# Editing a nanobody against a Helicobacter nuclease

A phenylalanine sits on a strand of the putative pre-16S rRNA nuclease from Helicobacter, offering a binder both an aromatic ring to lean on and a backbone to pair with. That strand, a nearby helix and the loop between them form the heart of the site for our 121-residue nanobody.

Target sequence: MQSILALDIGLKRIGIAKSIHNIPIPLPPILRKNRNQAAKEVSQVICDSKIQTLIVGIPKESETAAEMERRIKHFVALLEIPDNIKIHFVDESFSSFEALQRMQGSKKSKKKDGTLDSLAAMIILERFLMSQK

Starting nanobody: QVQLVESGGGLVQAGGSLRLSCAASGFTVRDNSMRWYRQAPGKEREWVAAIMAGSDETYYADSVKGRFTISRDNAKNTVYLQMNSLKPEDTAVYYCNVLIEQPSGLVDRYWGQGTQVTVSA

Predicted starting complex, target first:
Amino acid sequence: MQSILALDIGLKRIGIAKSIHNIPIPLPPILRKNRNQAAKEVSQVICDSKIQTLIVGIPKESETAAEMERRIKHFVALLEIPDNIKIHFVDESFSSFEALQRMQGSKKSKKKDGTLDSLAAMIILERFLMSQK
Amino acid sequence: QVQLVESGGGLVQAGGSLRLSCAASGFTVRDNSMRWYRQAPGKEREWVAAIMAGSDETYYADSVKGRFTISRDNAKNTVYLQMNSLKPEDTAVYYCNVLIEQPSGLVDRYWGQGTQVTVSA
């Protein structure tokens, strides 16, 4: 059983989810005030989470996918990731669609605090966990 | 298949300069972000500099900004770290690093064996 952290790296916010006993839980997103601040905060979360696997969502099927993939991979290159942590890039093309569907069925307001980004991160993590079965 | 080989380290007096090289094989330095790290005796490995895939965008740790320059030569498949105005605090083993995505999405991390830089007072 592995501890897994999932990132949804957006333009303004980074959504975060962690598995606890194979159950994905959304964590508070990190606001991207500047590049160094965001990389430091994400690196600290990675270190503090004592995880074995880091997964990062990559959009593959939008008009801007190539540019977004480049930006995401550039940001990941700035992270301090302990050597023992496995890193996966996973296709998140459908995670934003699924997050929207979940919000349509939810009464909770999550828009302005980056909750949608953390919900997308949770969906990415759920899909990864199912692919491991 | 993927290999990174650092060279160019040595003993230098404070205020001096060194240029480190990281020769890569099994992938292209043009298409992959390349990073330099260092580890001083008794300390954790720390990030020093990065150069981004597909561009010449570069980033530096505050402790080396203005003194160190990362660059690459795509024709030689090699990354460089030009280190100027060296200080005793720069004494460390210097490592280059790359993240390589497999078709499955798994990201392999590769480190070189390191090259020793020693800066005497």

Every structure and binding outcome here is a computed prediction, with nothing measured at the bench. Numbering runs sequentially along each chain, not by antibody convention.

At the start, the nanobody's third binding loop, CDR3, lies along the target strand from I87 to that phenylalanine, F89, and reaches the target loop around D83. CDR1 and CDR2 face the helix bearing the target's H74, A77 and L78. Each round applies script-chosen edits to the incumbent, the best design so far.

## Round 1: Y59F and L106P

Problem: Do Y59F in CDR2 and L106P in CDR3 leave binding intact?

Solution: No, they are predicted to impair it severely. Without its hydroxyl, binder residue 59 shifts from the target's R35 and L78 to H74. The new proline keeps leucine's contact with target H88 and adds K86, but two backbone hydrogen bonds disappear: binder G105 to target F89, and binder A53 to target H74. Proline may distort the strand pairing, though either edit could be responsible. The starting design stays.

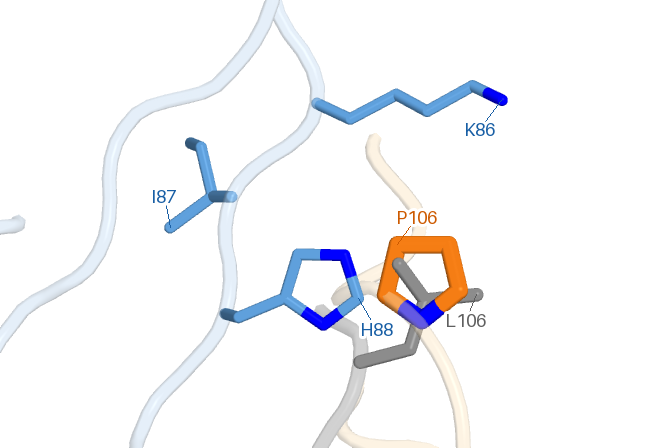
L106P beside target K86, I87 and H88, with the old side chain gray, the new one orange and target residues blue. The close-ups each come from a single predicted structure, whose polar contacts are dashed; the discussion ignores those that don't recur across predictions.

## Round 2: S55T and L99I

Problem: With S55T in CDR2 and L99I in CDR3, is the target held more firmly than by the incumbent?

Solution: No, less firmly, according to the prediction. Threonine only grazes the target helix, as serine does, while isoleucine trades a faint touch on target V76 for a closer fit against A77. Meanwhile, binder R109 loses its hold on target D83. Both new side chains branch near the backbone, which might nudge the loops. Neither is kept.

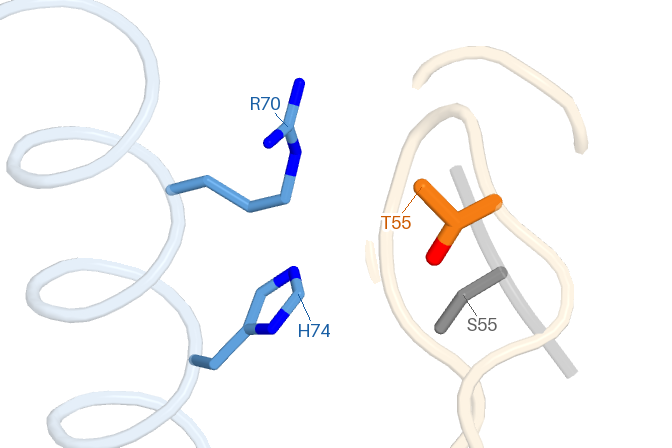
S55T with target R70 and H74.

## Round 3: Y59F and G105A

Problem: Do Y59F and the CDR3 edit G105A improve complementarity at the interface?

Solution: No, predicted binding worsens sharply. The nanobody cannot be placed reliably, so we cannot follow the tyrosine's contacts with target R35 and L78, or the glycine's backbone bond to target F89. Y59F now appears in two large losses, which casts suspicion on it without isolating it. The incumbent stands.

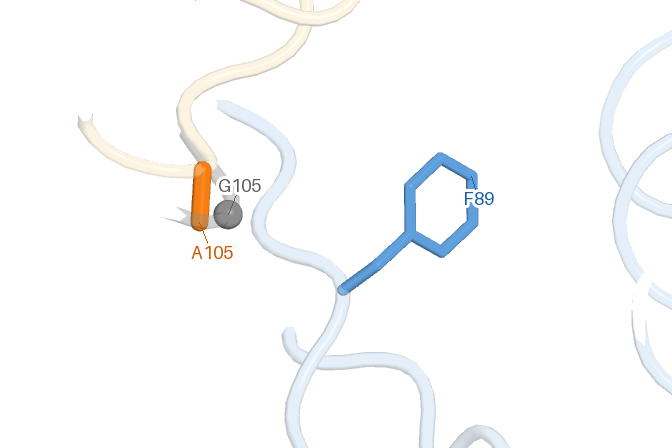
G105A next to target F89.

## Round 4: V107I and R109G

Problem: Are V107I and R109G, both in CDR3, likely to hurt the interaction?

Solution: Yes, they are expected to hurt it badly. In the incumbent, binder V107 pairs with the backbone of target I87, and binder R109 hydrogen-bonds to the backbone of target I81, P82, D83 and I85. Glycine has no side chain to offer that loop, a plausible cause, although the variant's position is too uncertain to inspect. Both edits are dropped.

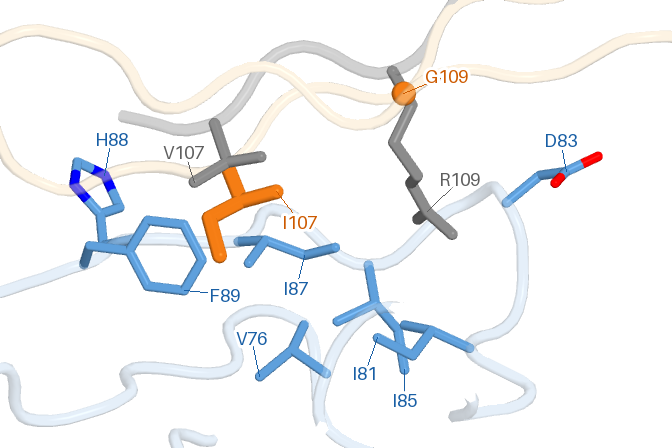
R109G and V107I laid onto the earlier design's pose, near target I81, D83, I87 and F89.

## Round 5: E57L and L106W

Problem: What do E57L in CDR2 and L106W in CDR3 do to binding?

Solution: They strengthen predicted binding. Where binder L106 meets only target H88, tryptophan spreads across the target's T53, K86, I87, H88 and F128. Binder residue 57 loses its charge and remains peripheral. Elsewhere, framework residues Y37, W47 and D62 gain contacts with target L79, L78 and N36 respectively, while binder A53 loses its bond to target H74. The broad ring covering more surface is a tempting explanation, but the edits arrive together. Both enter the new incumbent.

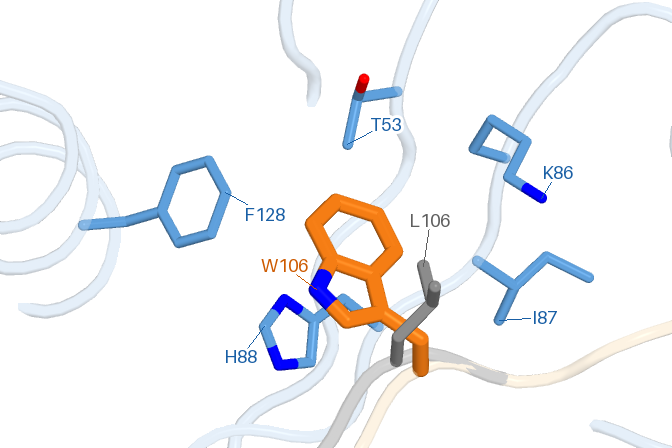
L106W among target T53, K86, I87, H88 and F128.

## Round 6: G105Q and R109L

Problem: After G105Q and R109L, does the nanobody attach better than before?

Solution: No, it is predicted to attach far less well. No dependable complex emerges, leaving the fate of the backbone bond to target F89 unknown. Leucine can mimic arginine's greasy stem, but its side chain cannot donate hydrogen bonds to the target loop, which may explain the loss. The round 5 design remains.

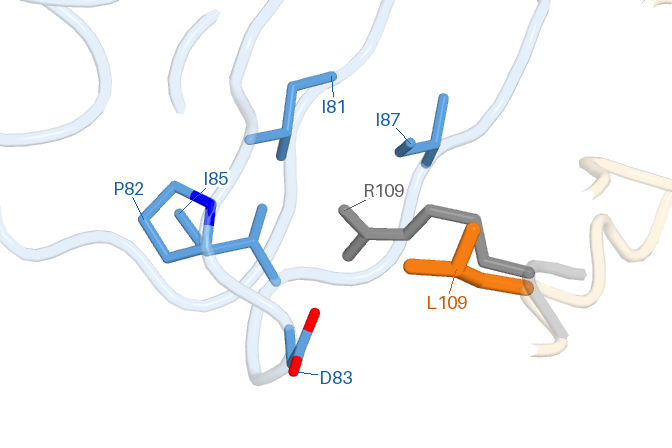
R109L overlaid on the earlier design's pose, with target I81, P82, D83, I85 and I87.

## Round 7: M52T and R109M

Problem: Does binding survive M52T in CDR2 together with R109M?

Solution: No, modelled binding is greatly impaired. The incumbent's M52 rests against target H74, A77 and L78, and its R109 grips the target loop, but the variant has no trustworthy placement to compare. Methionine offers much of arginine's length without its polar tip, so reach alone may be insufficient, though M52T could also contribute. Neither carries forward.

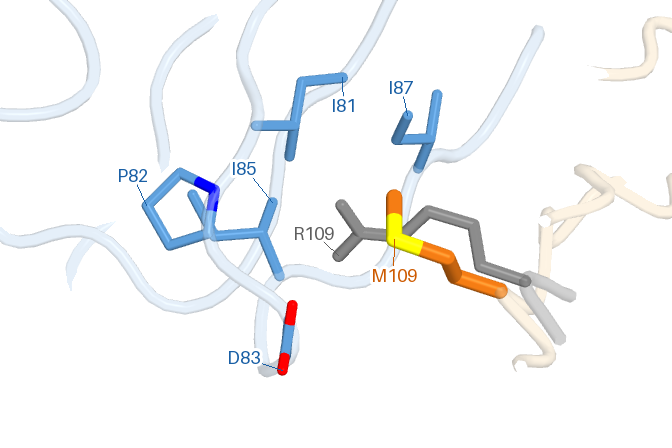
R109M beside target I81, P82, D83, I85 and I87.

## Round 8: R30F and G105A

Problem: Do R30F in CDR1 and G105A leave the target more firmly bound?

Solution: Yes, more firmly in the prediction. Alanine keeps glycine's backbone bond to target F89 and also nestles against that residue, as an added methyl group might. Binder residue 30 has no consistent target contact before or after, so contacts cannot explain any contribution from it. Evidently G105A is tolerable here, suggesting that round 3 reflects its partner edit or the earlier background. Both edits join the incumbent.

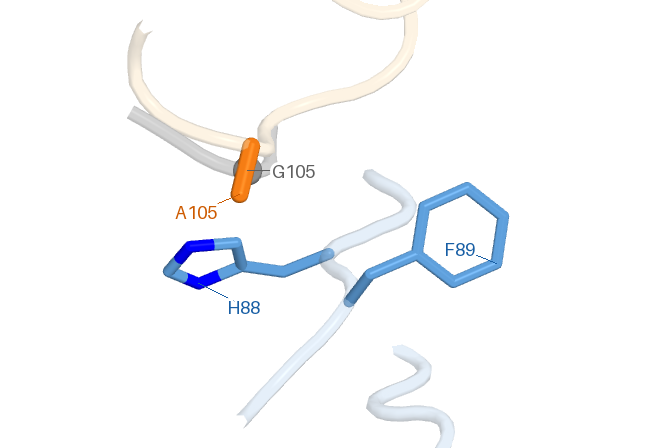
G105A with target H88 and F89.

## Round 9: M52P and A105R

Problem: Do M52P and A105R make the two surfaces more complementary?

Solution: Yes, computed binding improves. Arginine preserves alanine's interactions with target F89 and adds salt bridges to target E69 and D91, which plausibly outweigh repulsion from the target's nearby K73. Proline keeps methionine's contact with target H74 but gives up A77 and L78.

Around them, binder A50 meets target A77, binder Y37 meets target E80, and binder Y59 hydrogen-bonds to target H74. Binder L99 and R109 ease away from target A77 and D83 respectively. The credit cannot be divided, and both edits are kept.

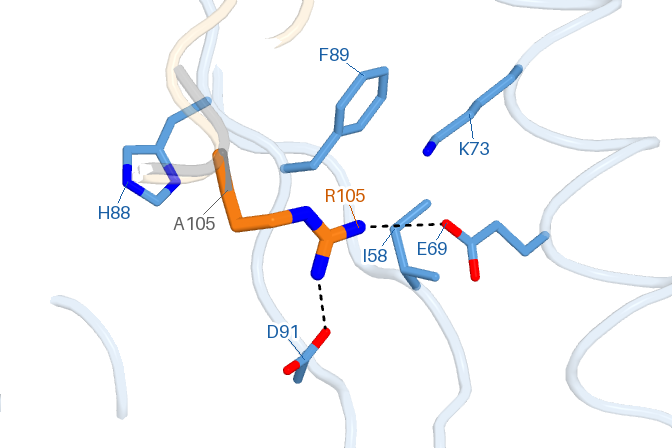
A105R among target E69, K73, F89 and D91.

## Round 10: Y59N and L99I

Problem: Should we expect Y59N and L99I to harm the interaction?

Solution: Yes, the predicted harm is large. Tyrosine spans the target's R35, H74 and L78 and hydrogen-bonds to H74, whereas the shorter asparagine retains only L78. Isoleucine again presses against target A77, and binder A50 loses its contact there. Losing the ring probably matters, but L99I also features in an earlier setback. The round 9 design stays.

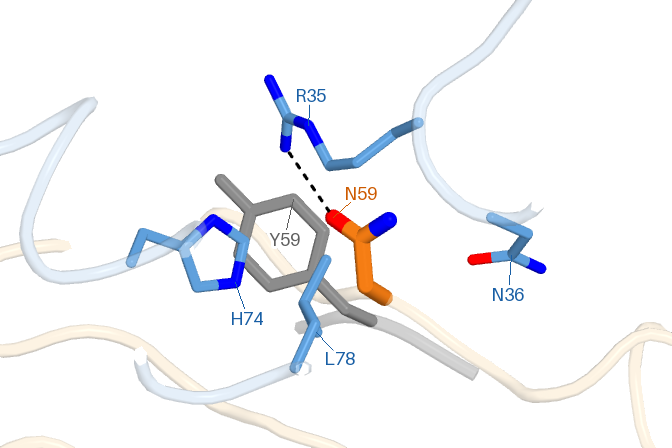
Y59N near target R35, N36, H74 and L78.

## Round 11: L99Q and R109Y

Problem: What happens to binding with L99Q and R109Y?

Solution: It is predicted to weaken drastically. The modelled arrangement is unreliable, so explanations rest on chemistry. Glutamine puts a polar group where leucine brushes the target's nonpolar V76 and A77, and tyrosine's rigid ring seems ill suited to reproducing arginine's hydrogen bonds with the target loop. Both are discarded.

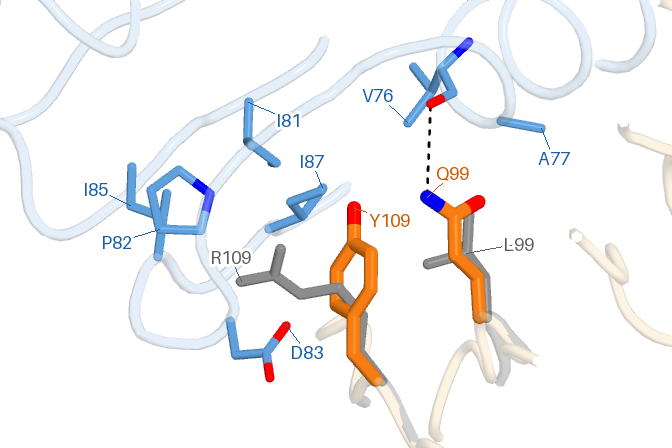
R109Y and L99Q with target V76, A77, I81, D83 and I87.

## Round 12: R35K and L99I

Problem: Does the nanobody attach better with R35K in its CDR1, alongside L99I?

Solution: No, it is expected to attach much less well. Lysine still touches target A77 but lacks the hydrogen bond that binder R35 makes to its backbone. Isoleucine settles against the same alanine, while binder Y37, A50 and Y59 lose interactions gained in round 9. Keeping the positive charge may not be enough, though L99I clouds the comparison. The incumbent is unchanged.

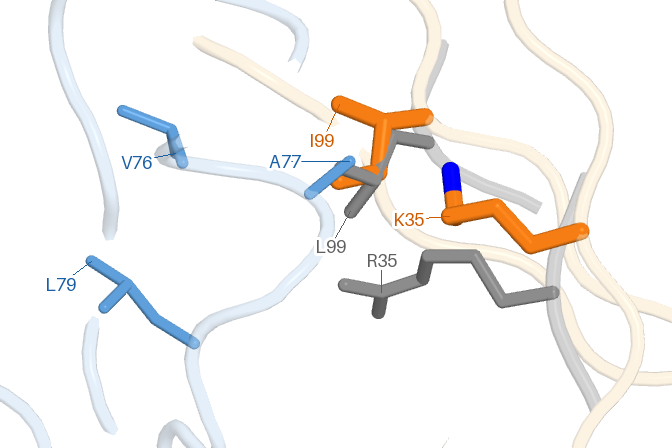
The binder's R35K and L99I beside target V76, A77 and L79.

## Round 13: P52L and R109T

Problem: Is binding left intact by P52L and R109T?

Solution: No, predicted binding suffers heavily. Leucine contacts target H74 just as proline does, but threonine makes no lasting contact where arginine holds the target loop. Binder Y37 also lets go of target L79 and E80. The pattern suggests that threonine is too short, without clearing P52L. Neither is retained.

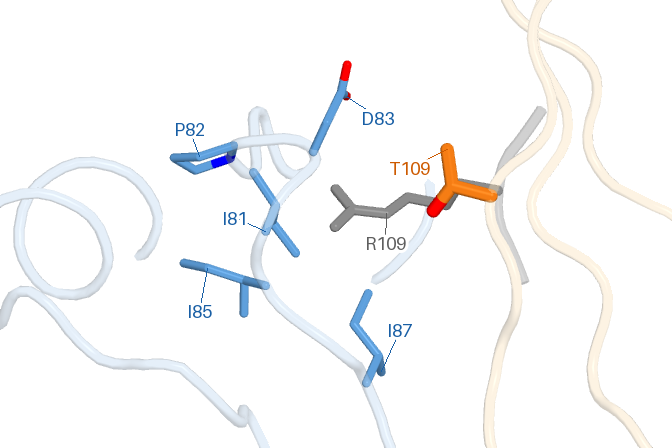
R109T with target I81, P82, D83, I85 and I87.

## Round 14: P52Y and S55G

Problem: Is the target bound more firmly after the CDR2 edits P52Y and S55G?

Solution: No, the computed hold is less firm. Tyrosine maintains proline's contact with target H74, while glycine loses serine's light touch there. Binder A50 leaves target A77, yet binder R35, L99 and R109 all gain interactions. These mixed contacts do not explain the decline. The incumbent continues.

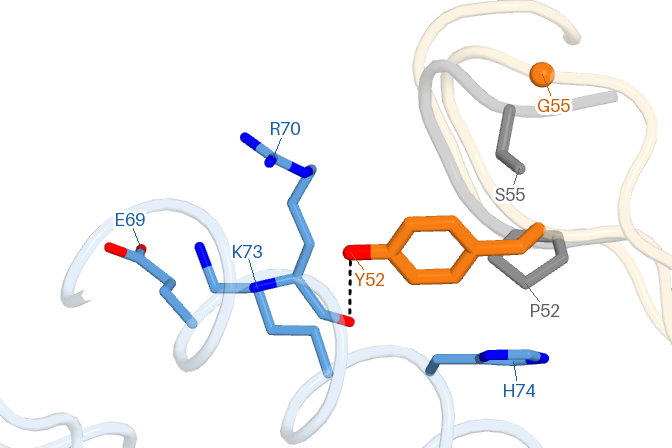
P52Y and S55G near target E69, R70, K73 and H74.

## Round 15: R105Y and R109K

Problem: Do R105Y and R109K improve the fit at the interface?

Solution: No, modelled binding becomes much worse. Tyrosine preserves the interactions with target F89 but forfeits the salt bridges to target E69 and D91. Lysine still bonds to the backbone of target I81, P82 and I85, but no longer to that of D83, perhaps because its compact tip spans less than arginine's fork. Either loss could matter, and both arginines stay.

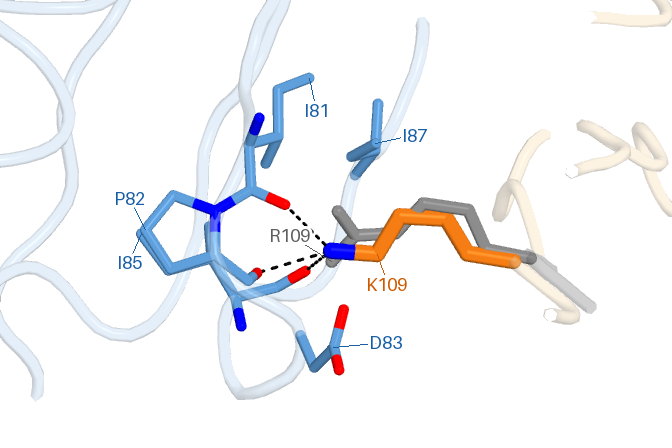
R109K alongside target I81, P82, D83, I85 and I87.

## Round 16: R35D and P52D

Problem: Are the binder edits R35D and P52D likely to damage the interaction?

Solution: Yes, the prediction is for severe damage. No credible placement is found. Aspartate cannot replace arginine as a hydrogen-bond donor to the backbone of target A77, and the second aspartate puts a charge where proline rests on target H74. Stripping water from these charges could be costly. Both edits are rejected.

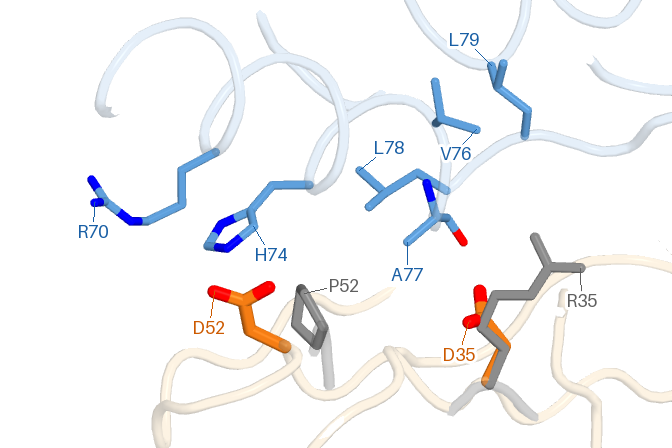
The binder's R35D and P52D superimposed on the earlier design's pose, near target H74, A77, L78 and L79.

## Round 17: R35E and V107M

Problem: How do the binder edits R35E and V107M affect binding?

Solution: They greatly weaken it in the prediction. Methionine keeps valine's backbone bond to target I87 and its contacts with target I87 and F89. Glutamate, however, loses the bond to target A77 and merely skims the surface, while framework Y37 and W47 lose contacts along target L78 to E80. The charge reversal looks the likelier cause, though it is not isolated. Neither edit is adopted.

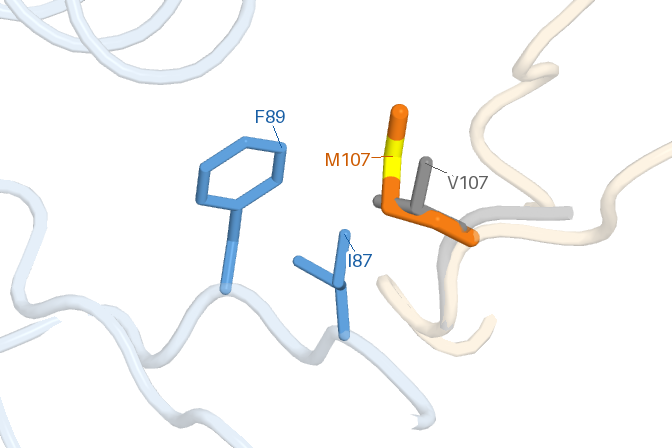
V107M against target I87 and F89.

## What this target wants

The best design is the round 9 incumbent, carrying R30F, M52P, E57L, G105R and L106W relative to the start. It is predicted to bind far better than the starting nanobody, with a confidently modelled interface.

Final sequence: QVQLVESGGGLVQAGGSLRLSCAASGFTVFDNSMRWYRQAPGKEREWVAAIPAGSDLTYYADSVKGRFTISRDNAKNTVYLQMNSLKPEDTAVYYCNVLIEQPSRWVDRYWGQGTQVTVSA

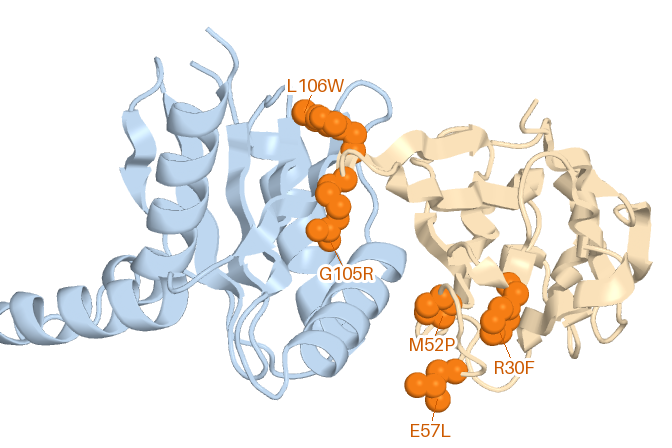
The final complex, with the target pale blue, the binder pale orange and side chains that differ from the start as orange spheres.

The predictions favor a CDR3 that pairs its backbone with target F89 and I87 through binder positions 105 and 107. On that scaffold, they favor arginine at 105, reaching target E69 and D91, and a broad aromatic at 106, covering the patch around target H88 and F128.

They also favor arginines that donate hydrogen bonds to exposed target backbone: binder R109 at the loop from I81 to I85, and binder R35 at A77. Every variant replacing either fares far worse, even with lysine. Along the target helix, the preferred binder has tyrosine at 59 and proline at 52, supported by framework Y37 and W47.

The predictions argue against acids at binder position 35, proline at 106, isoleucine at 99 and replacing Y59. Because every edit comes paired with another, these remain inferences, best supported where the pattern repeats, as it does for binder R109.